# Substitutions in a nanobody modelled against HscB

The target was the chaperone protein HscB from *Candidatus* Enterovibrio escacola.

Target sequence: MISLKGLELCDEQQMMTDHEFLLQQMELRKELEEIAESDEPNLLLFDFEKKTNSIHKELLSELADAFDDACYVAAATLVSKLKFLVKLKQEIERIEDRLLD

Starting nanobody, numbered sequentially along the chain: EVQLVESGGGLVQPGGSLRLSCAASGRTSSIYAMGWFRQAPGQEREFVALILWSTGSTDYSDSAKGRFTISRDNAKNTVYLQMNSLKPEDTGVYFCAALASDPDPELYWGQGTQVTVSS

In silico complex, binder last:
């Protein structure tokens, strides 16, 4: 198979636009702050982590597809988006550590 | 880190208008998006409007569409929310929010400005 970078039109349609992704990130962080201050943080955090893992898994799947299709610009965008999820997971872990004390 | 200061809230009659401002300071070059959320007493903080910093593209909640306009002034690192045709259900504390890197992505909030729509 011949893959010529920059000569092939990649499918740039994604499940979520940058606009929607950034709003999702703002909403997730707002929710996490509310969970940390809630009456039942351990229970709510468990469900929140499951939601975050699902979003992360979807982005990883999109990244794998982008690499398979040799869509390296799209892959770079997806790597940037993944950094938001990595940071969010770090914040979840920080809150979990605080709750165990 | 980014600091956000809202202003422009107040008391207004139904059908009136208000313009909210949010001045950002600190590491403002790292802002990805800014927006407005609002909170009525006893309610969760809800999304109102969003503007992407790189493109100027905007999005609105269903309740804001057609009545509110978010805009920005990059030179002043300020976002505005023009609120027209205000209704009593728009009453609440309006919070400015910014999603920015410092050095990792973080969400910043202002302290809020009160908007009261009352006949």
């Amino acid at each position: 198979m011949i893959s010529l970078k920059g000569l092939e039109l990649c499918d740039e349609q994604q499940m979520m636009t940058d606009h929607e992704f950034l709003l999702q990130q703002m909403e997730l962080r707002k929710e996490l702050e509310e969970i940390a201050e809630s009456d039942e943080p351990n229970l709510l955090l468990f469900d929140f982590e499951k939601k975050t893992n699902s979003i992360h898994k979807e982005l990883l799947s999109e990244l794998a597809d982008a690499f398979d299709d040799a869509c390296y610009v799209a892959a770079a965008t997806l790597v940037s988006k993944l950094k938001f999820l990595v940071k969010l997971k770090q914040e979840i872990e920080r809150i979990e550590d605080r709750l165990l004390d | 880190e980014v600091q956000l200061v809202e202003s422009g809230g107040g008391l207004v009659q139904p059908g009136g208008s208000l313009r909210l401002s949010c001045a950002a300071s600190g590491r403002t070059s790292s802002i990805y998006a800014m927006g407005w959320f609002r909170q009525a007493p006893g309610q969760e903080r809800e999304f109102v409007a969003l503007i992407l910093w790189s493109t100027g593209s905007t999005d609105y909640s269903d309740s804001a569409k057609g009545r509110f306009t978010i805009s920005r002034d990059n030179a002043k690192n300020t976002v505005y929310l023009q609120m027209n045709s205000l209704k009593p259900e728009d009453t609440g504390v309006y919070f400015c929010a910014a999603l920015a890197s410092d050095p990792d992505p973080e969400l910043y909030w202002g302290q809020g400005t009160q908007v009261t729509v009352s006949s």

All structures and binding outcomes below are computed predictions, with no affinity measurements behind them.

## 1. Leu99Tyr and Leu107Tyr

For this binder, Leu99Tyr with Leu107Tyr was predicted to hinder binding relative to the starting design, the initial reference. Both leucines lay in CDR3: Leu99 contacted target Leu22, Met26 and Phe84, and Leu107 contacted target Met26, Arg29 and Lys30. The variant could not be placed reliably, perhaps because bulkier aromatic rings fitted poorly around the methionine.

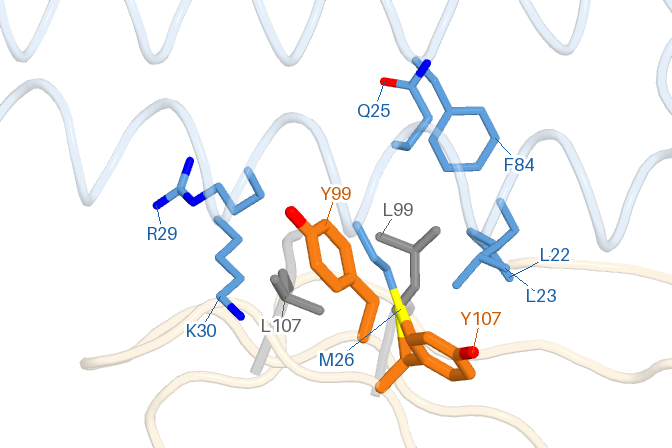
Leu99Tyr and Leu107Tyr near target Leu22, Met26, Arg29, Lys30 and Phe84, with old side chains gray, new ones orange and target residues blue. In every panel, a dashed line is a polar contact in that particular model; a bond that most other predictions lack is treated as absent in the text.

## 2. Ala97Gln

Ala97Gln in the binder was expected to lower affinity sharply. Ala97, at the base of CDR3, had only grazed target Met26, and the variant had no dependable binding mode. This lone substitution suggested that the site could not accommodate a longer, polar side chain.

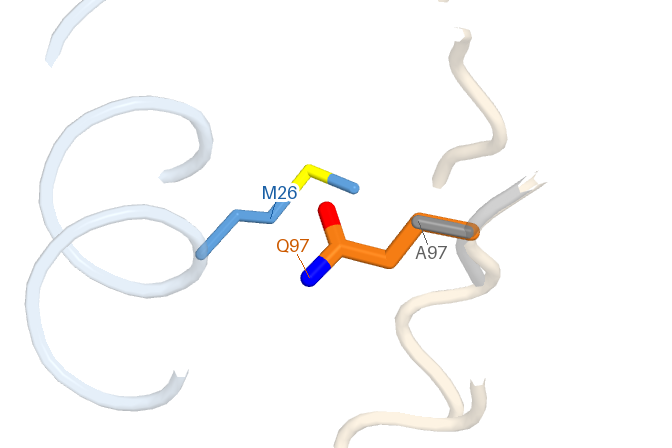
Ala97Gln beside target Met26, overlaid on the reference pose.

## 3. Tyr32Phe and Leu99Ser

For modelled binding, Tyr32Phe with Leu99Ser was very harmful. Tyr32 in CDR1 and Leu99 had both rested against target Leu22 and Phe84, with Leu99 also reaching target Met26. No convincing complex emerged. Serine removed much of a hydrophobic side chain, a plausible cause, although the loss of the tyrosine hydroxyl was not tested separately.

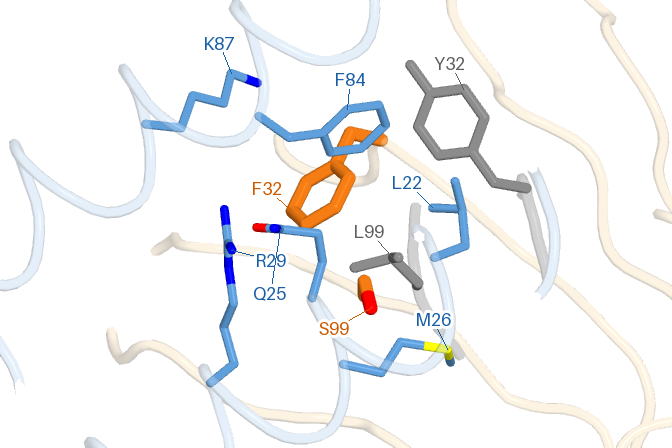
Tyr32Phe and Leu99Ser near target Leu22, Met26 and Phe84.

## 4. Gly35Asp and Leu107Tyr

Gly35Asp with Leu107Tyr was predicted to hinder binding severely. Gly35 in CDR1 had lain at the edge of target Met26, which Leu107 also contacted. The variant's position on the target was uncertain. A carboxylate beside the nonpolar methionine may have been costly, as may the larger ring at binder position 107.

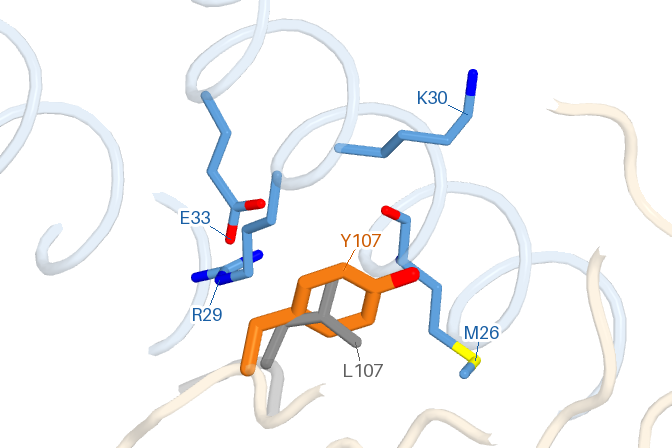
Leu107Tyr near target Met26, Arg29, Lys30 and Glu33, overlaid on the reference pose.

## 5. Ala97Asp and Leu99Ser

Ala97Asp and Leu99Ser together were expected to reduce affinity greatly. Both original residues had bordered target Met26, and the variant yielded no reliable complex. Adding a charge while removing leucine's hydrocarbon surface probably left this hydrophobic patch poorly matched.

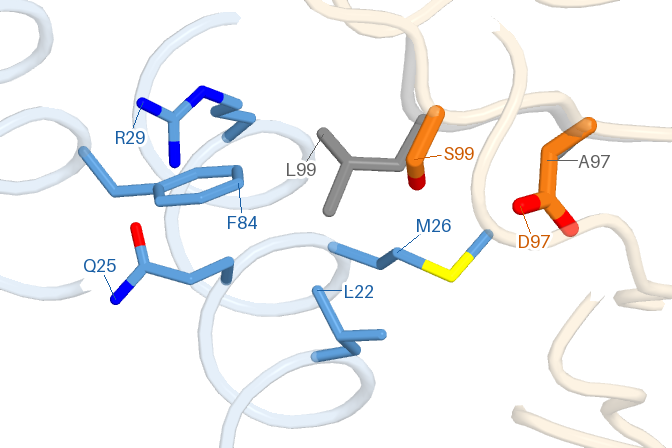
Ala97Asp and Leu99Ser near target Leu22, Met26 and Phe84, overlaid on the reference pose.

## 6. Ala33Val

For predicted binding, Ala33Val was beneficial, and this design became the reference. Ala33 in CDR1 had only brushed target Leu22, whereas valine sat against both Leu22 and Met26 of the target. Its added methyl groups probably filled spare room beside these nonpolar residues, outweighing binder Leu50's lost contact with target Met26.

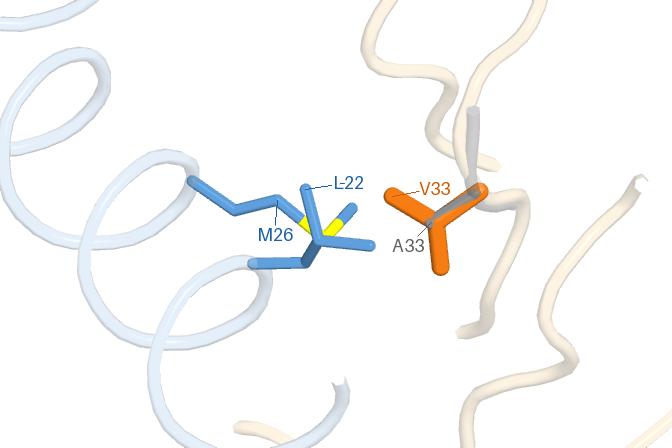
Ala33Val against target Leu22 and Met26.

## 7. Tyr32Leu and Ser101Val

Tyr32Leu with Ser101Val was computed to help binding, and both were carried into the new reference. Leucine preserved the tyrosine's contacts with target Leu22 and Phe84. In CDR3, Ser101 had made no persistent contact, but valine reached target Phe84, while binder Leu99 lost touch with that ring. Aliphatic side chains appeared to suit the phenylalanine, although the gain could not be assigned to either substitution.

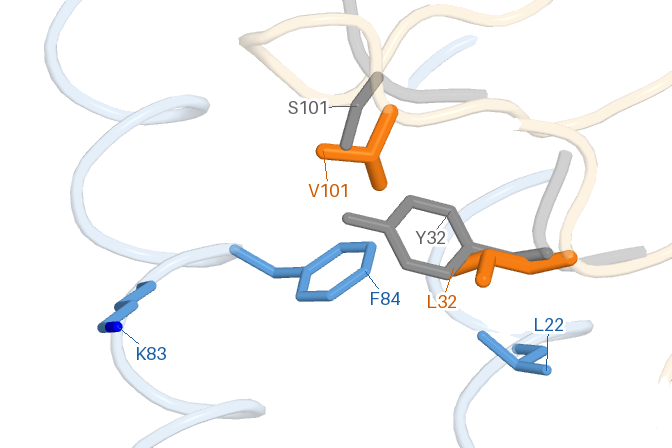
Tyr32Leu and Ser101Val near target Leu22, Lys83 and Phe84.

## 8. Val33Leu

Val33Leu in the binder was expected to lower affinity markedly. Valine had fitted against target Leu22 and Met26, but leucine gave no trustworthy pose. Taken with Ala33Val, this implied a tight preference in size and shape: alanine underfilled the space, valine suited it and leucine probably crowded it.

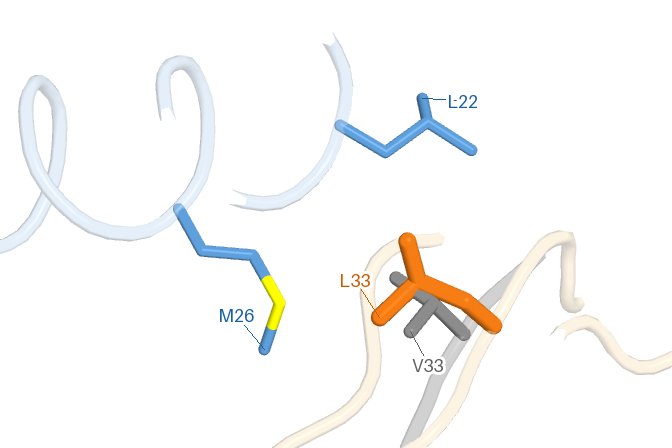
Val33Leu beside target Leu22 and Met26.

## 9. Thr58Ser and Pro103Gly

For modelled binding, Thr58Ser with Pro103Gly was essentially inconsequential, and neither was retained. Neither original residue had consistently met the target; Ser58 in CDR2 now grazed target His19, and Gly103 in CDR3 grazed target Lys87. Binder Leu50 gained contact with target His19, and binder Pro105 with target Arg29. Binder Asp104 gained a salt bridge to target Arg94 but lost its packing against target Lys87. These shifts brought no evident net advantage.

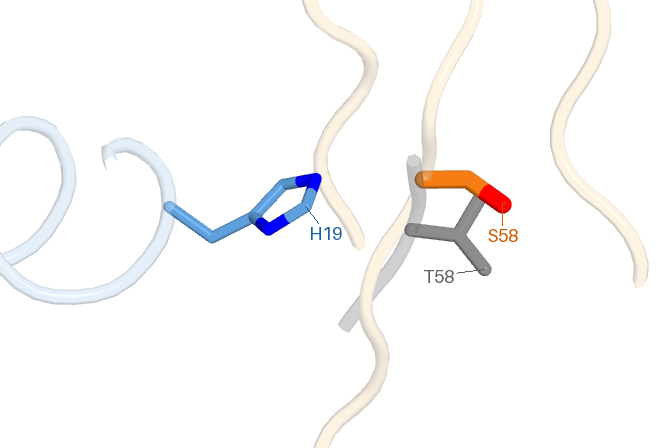
Thr58Ser beside target His19.

## 10. Leu32Ser, Leu50Arg and Asp104Asn

The combination of Leu32Ser, Leu50Arg and Asp104Asn was predicted to hinder binding strongly. Leu32 had covered target Leu22 and Phe84, Leu50 in CDR2 had contacted target Leu23, and Asp104 in CDR3 had formed a salt bridge with target Lys87. The variant could not be positioned with confidence. Lost hydrophobic surface, a charge beside leucine and a neutralized carboxylate could each have contributed.

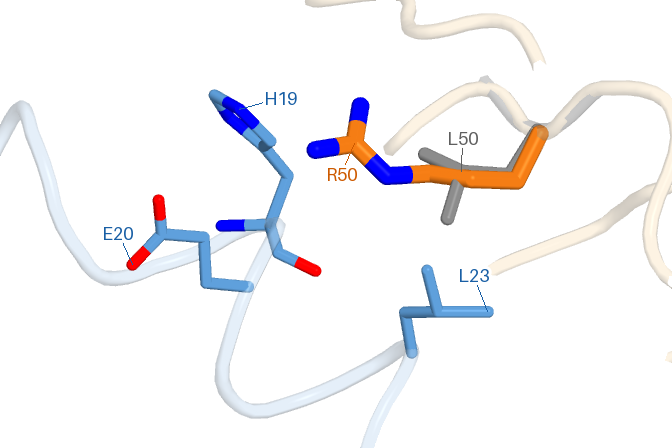
Leu50Arg near target His19, Glu20 and Leu23, overlaid on the reference pose.

## 11. Leu32Gln, Leu52Tyr and Leu107Asp

Leu32Gln, Leu52Tyr and Leu107Asp together were expected to lower affinity substantially. Leu32 and the CDR2 residue Leu52 had shared target Leu22, while Leu107 had lain across target Met26, Arg29 and Lys30. No credible pose remained. Aspartate might have complemented the basic residues, but it could not reproduce leucine's nonpolar contact, and the other replacements also added polar groups near a hydrophobic surface.

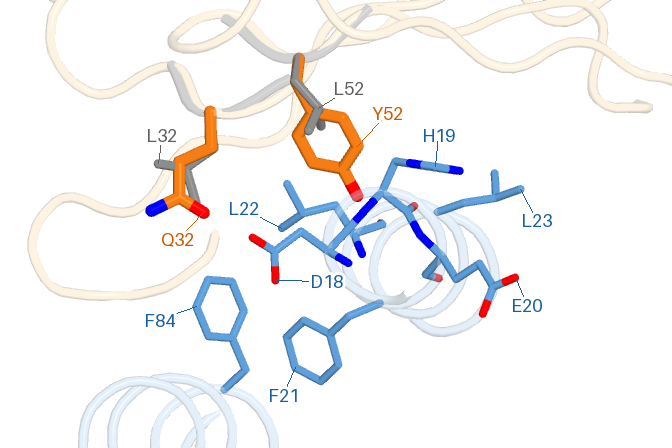
Leu32Gln and Leu52Tyr near target His19, Leu22 and Phe84, overlaid on the reference pose.

## 12. Ala98Tyr, Leu99Ile and Asp104Leu

For predicted binding, the CDR3 combination Ala98Tyr, Leu99Ile and Asp104Leu was highly detrimental. Tyr98 lost alanine's marginal contact with target Met26, and Ile99 met target Phe84 instead of Met26. Leu104 lay against target Lys83 and Lys87 but could not form aspartate's salt bridge. Binder Glu106 paired with target Lys87 instead, while binder Val33 left target Met26 and binder Val101 left target Phe84. The new ion pair apparently did not offset the disturbed hydrophobic contacts.

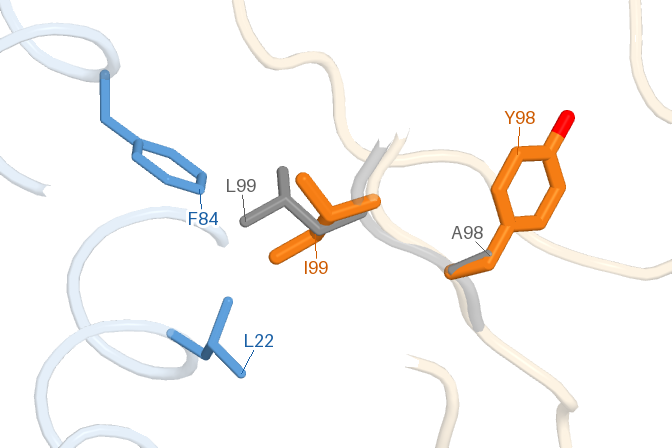
Ala98Tyr and Leu99Ile near target Leu22 and Phe84, with the reference binder overlaid on the new pose.

## 13. Leu32Met and Ala97Trp

Leu32Met with Ala97Trp was computed to hinder binding severely, leaving the pose unresolved. Methionine retained the nonpolar character with which Leu32 had met target Leu22 and Phe84. Tryptophan was far larger than the alanine bordering target Met26, so crowding there seemed the likelier cause, consistent with Ala97Gln, though it was not isolated.

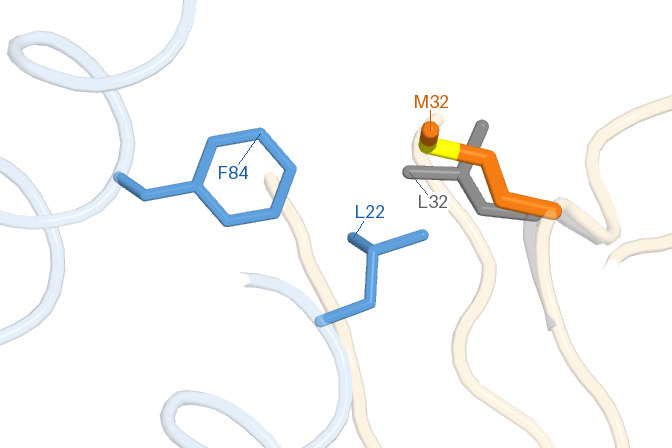
Leu32Met beside target Leu22 and Phe84, overlaid on the reference pose.

## 14. Thr55Asp, Thr58Ser and Glu106Thr

Thr55Asp, Thr58Ser and Glu106Thr together were expected to raise affinity, and all entered the new reference. None of the replaced residues had held a stable target contact. Neither did Asp55 in CDR2 or Thr106 in CDR3, and Ser58 merely brushed target His19. Elsewhere, binder Leu50 gained contact with target His19, and binder Pro105 gained a backbone hydrogen bond to target Arg29. The benefit may therefore have been indirect, and the contacts did not identify the substitution responsible.

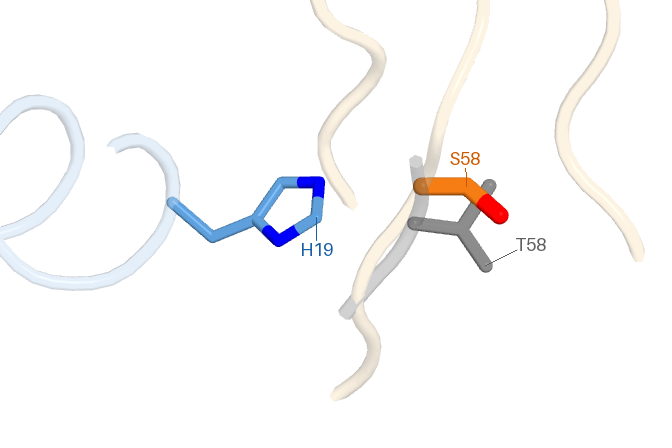
Thr58Ser next to target His19.

## 15. Leu32His and Leu99Ile

For modelled binding, Leu32His with Leu99Ile was very harmful. Leu32 had rested on target Phe84, whereas histidine only skimmed target Leu22. Ile99 kept leucine's contact with target Met26 and added target Gln25 and Phe84. However, binder Val33 lost target Met26, binder Pro105 lost its hydrogen bond to target Arg29, and binder Glu44 approached the like-charged target Glu34. Isoleucine's wider reach thus accompanied what appeared to be a poorer overall fit.

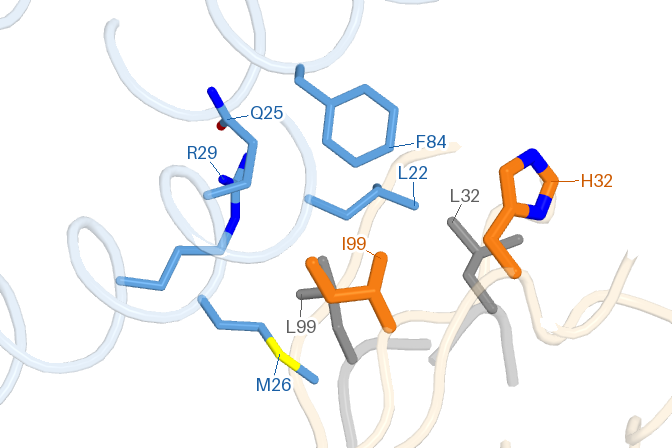
Leu32His and Leu99Ile near target Leu22, Gln25, Met26 and Phe84.

## 16. Ser57Glu

For this binder, Ser57Glu was predicted to be roughly binding-neutral and was not adopted. Ser57 in CDR2 had hydrogen-bonded to target His19; glutamate kept that bond and also lay against the histidine. Binder Leu50 lost contact with target His19, while binder Leu32 regained target Leu22. The site seemed to accept polar partners of different lengths.

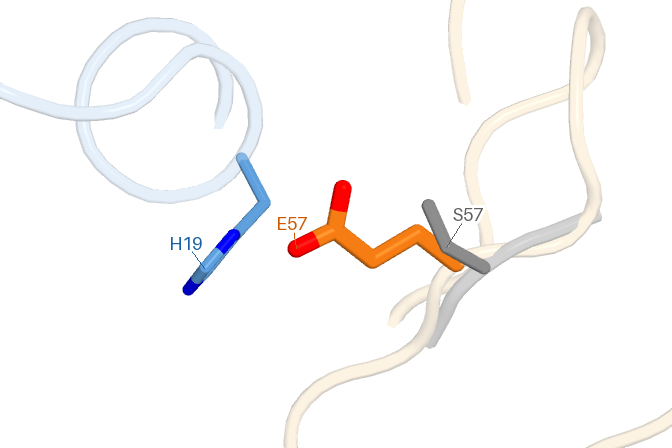
Ser57Glu beside target His19.

## 17. Leu52Gly and Asp104Gly

Leu52Gly with Asp104Gly was expected to lower affinity sharply. Leu52 had contacted target His19 and Leu22, and Asp104 had formed salt bridges with target Lys87 and Arg94. Neither glycine maintained a target contact. Hydrophobic packing and charge pairing were removed together, so their individual costs remained unknown.

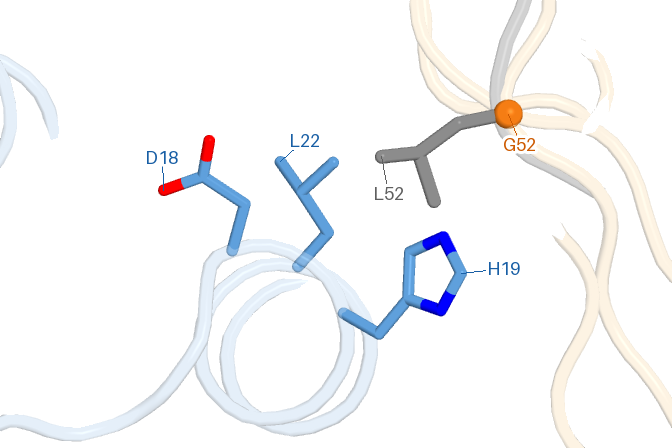
Leu52Gly near target Asp18, His19 and Leu22.

## 18. Leu50Gly, Ala97Ser and Pro105Ala

For computed binding, Leu50Gly, Ala97Ser and Pro105Ala together were strongly unfavorable. Gly50 gave up leucine's contact with target His19 and only grazed target Leu23, while Ser97, like alanine, stayed at the margin of target Met26. Ala105 retained target Phe84 but lost proline's contacts with target Arg29 and Lys87, including the backbone hydrogen bond. Binder Ser57 also lost its hydrogen bond to target His19. The smaller residues at binder positions 50 and 105 probably loosened both patches.

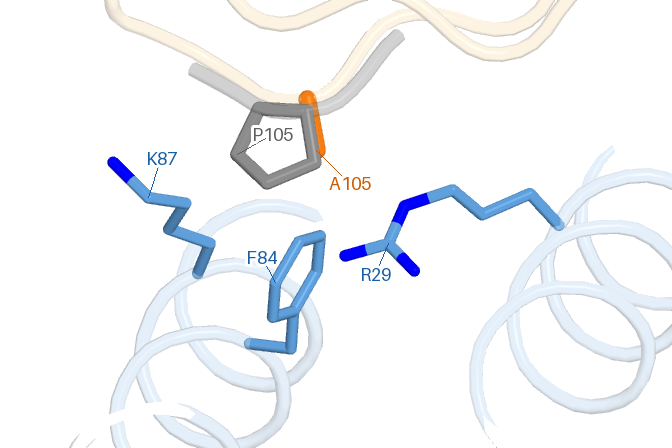
Pro105Ala near target Arg29, Phe84 and Lys87.

## 19. Leu50Ile

Leu50Ile in the binder was expected to leave affinity about intact, and the reference was kept. Isoleucine contacted target His19 and Leu23 as leucine had, suggesting that either branched shape sufficed. Binder Leu32 and Leu52 gained contacts with target Leu22 and Asp18, respectively, but binder Ser57 lost its hydrogen bond to target His19 and binder Glu44 neared target Glu34.

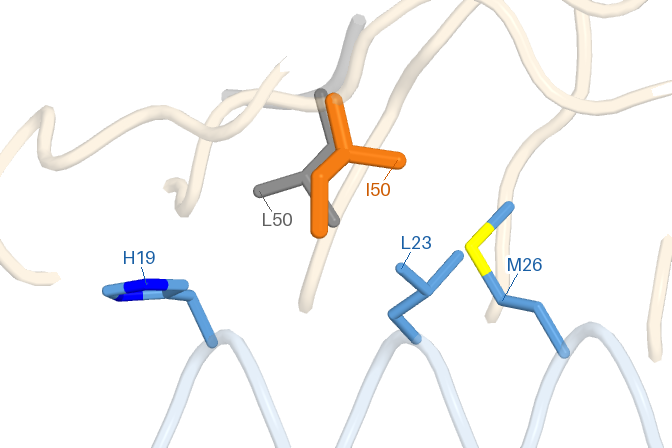
Leu50Ile near target His19, Leu23 and Met26.

## Overall design and target preferences

Design 14 was the best overall, carrying Tyr32Leu, Ala33Val, Thr55Asp, Thr58Ser, Ser101Val and Glu106Thr. It was predicted to bind far better than the starting nanobody, with a confidently modelled interface.

Final sequence: EVQLVESGGGLVQPGGSLRLSCAASGRTSSILVMGWFRQAPGQEREFVALILWSDGSSDYSDSAKGRFTISRDNAKNTVYLQMNSLKPEDTGVYFCAALAVDPDPTLYWGQGTQVTVSS

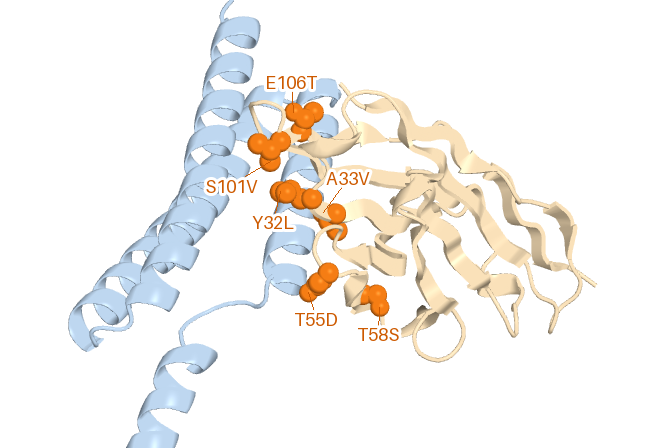
The final complex, with the target pale blue, the binder pale orange and side chains differing from the start shown as orange spheres.

The predictions favored closely fitted aliphatic side chains over the helical target's Leu22, Leu23, Met26 and Phe84. Valine at binder position 33 was the only individually demonstrated gain in the models. Around it, binder Leu52 covered target Leu22, Leu99 and Leu107 covered target Met26, and Leu32, Val101 and Pro105 covered target Phe84. Binder position 50 accepted leucine or isoleucine against target Leu23. Unaltered framework residues also took part: Phe37 met target Met26 and Lys30, Phe47 met target Leu23, and Arg45 and Trp109 hydrogen-bonded to target Lys30 and Glu33, respectively.

Around this patch, the favored designs supplied polar partners: serine or glutamate at binder position 57 for target His19, aspartate at 104 for target Lys87 and Arg94, and the backbone of Pro105 for target Arg29.

The predictions most directly disfavored leucine at binder position 33 and glutamine at 97, where alanine was never bettered. Combined substitutions also argued, less specifically, against adding bulk or charge beside target Met26, replacing the contacting leucines with polar residues or glycine, and removing the binder's carboxylate at 104.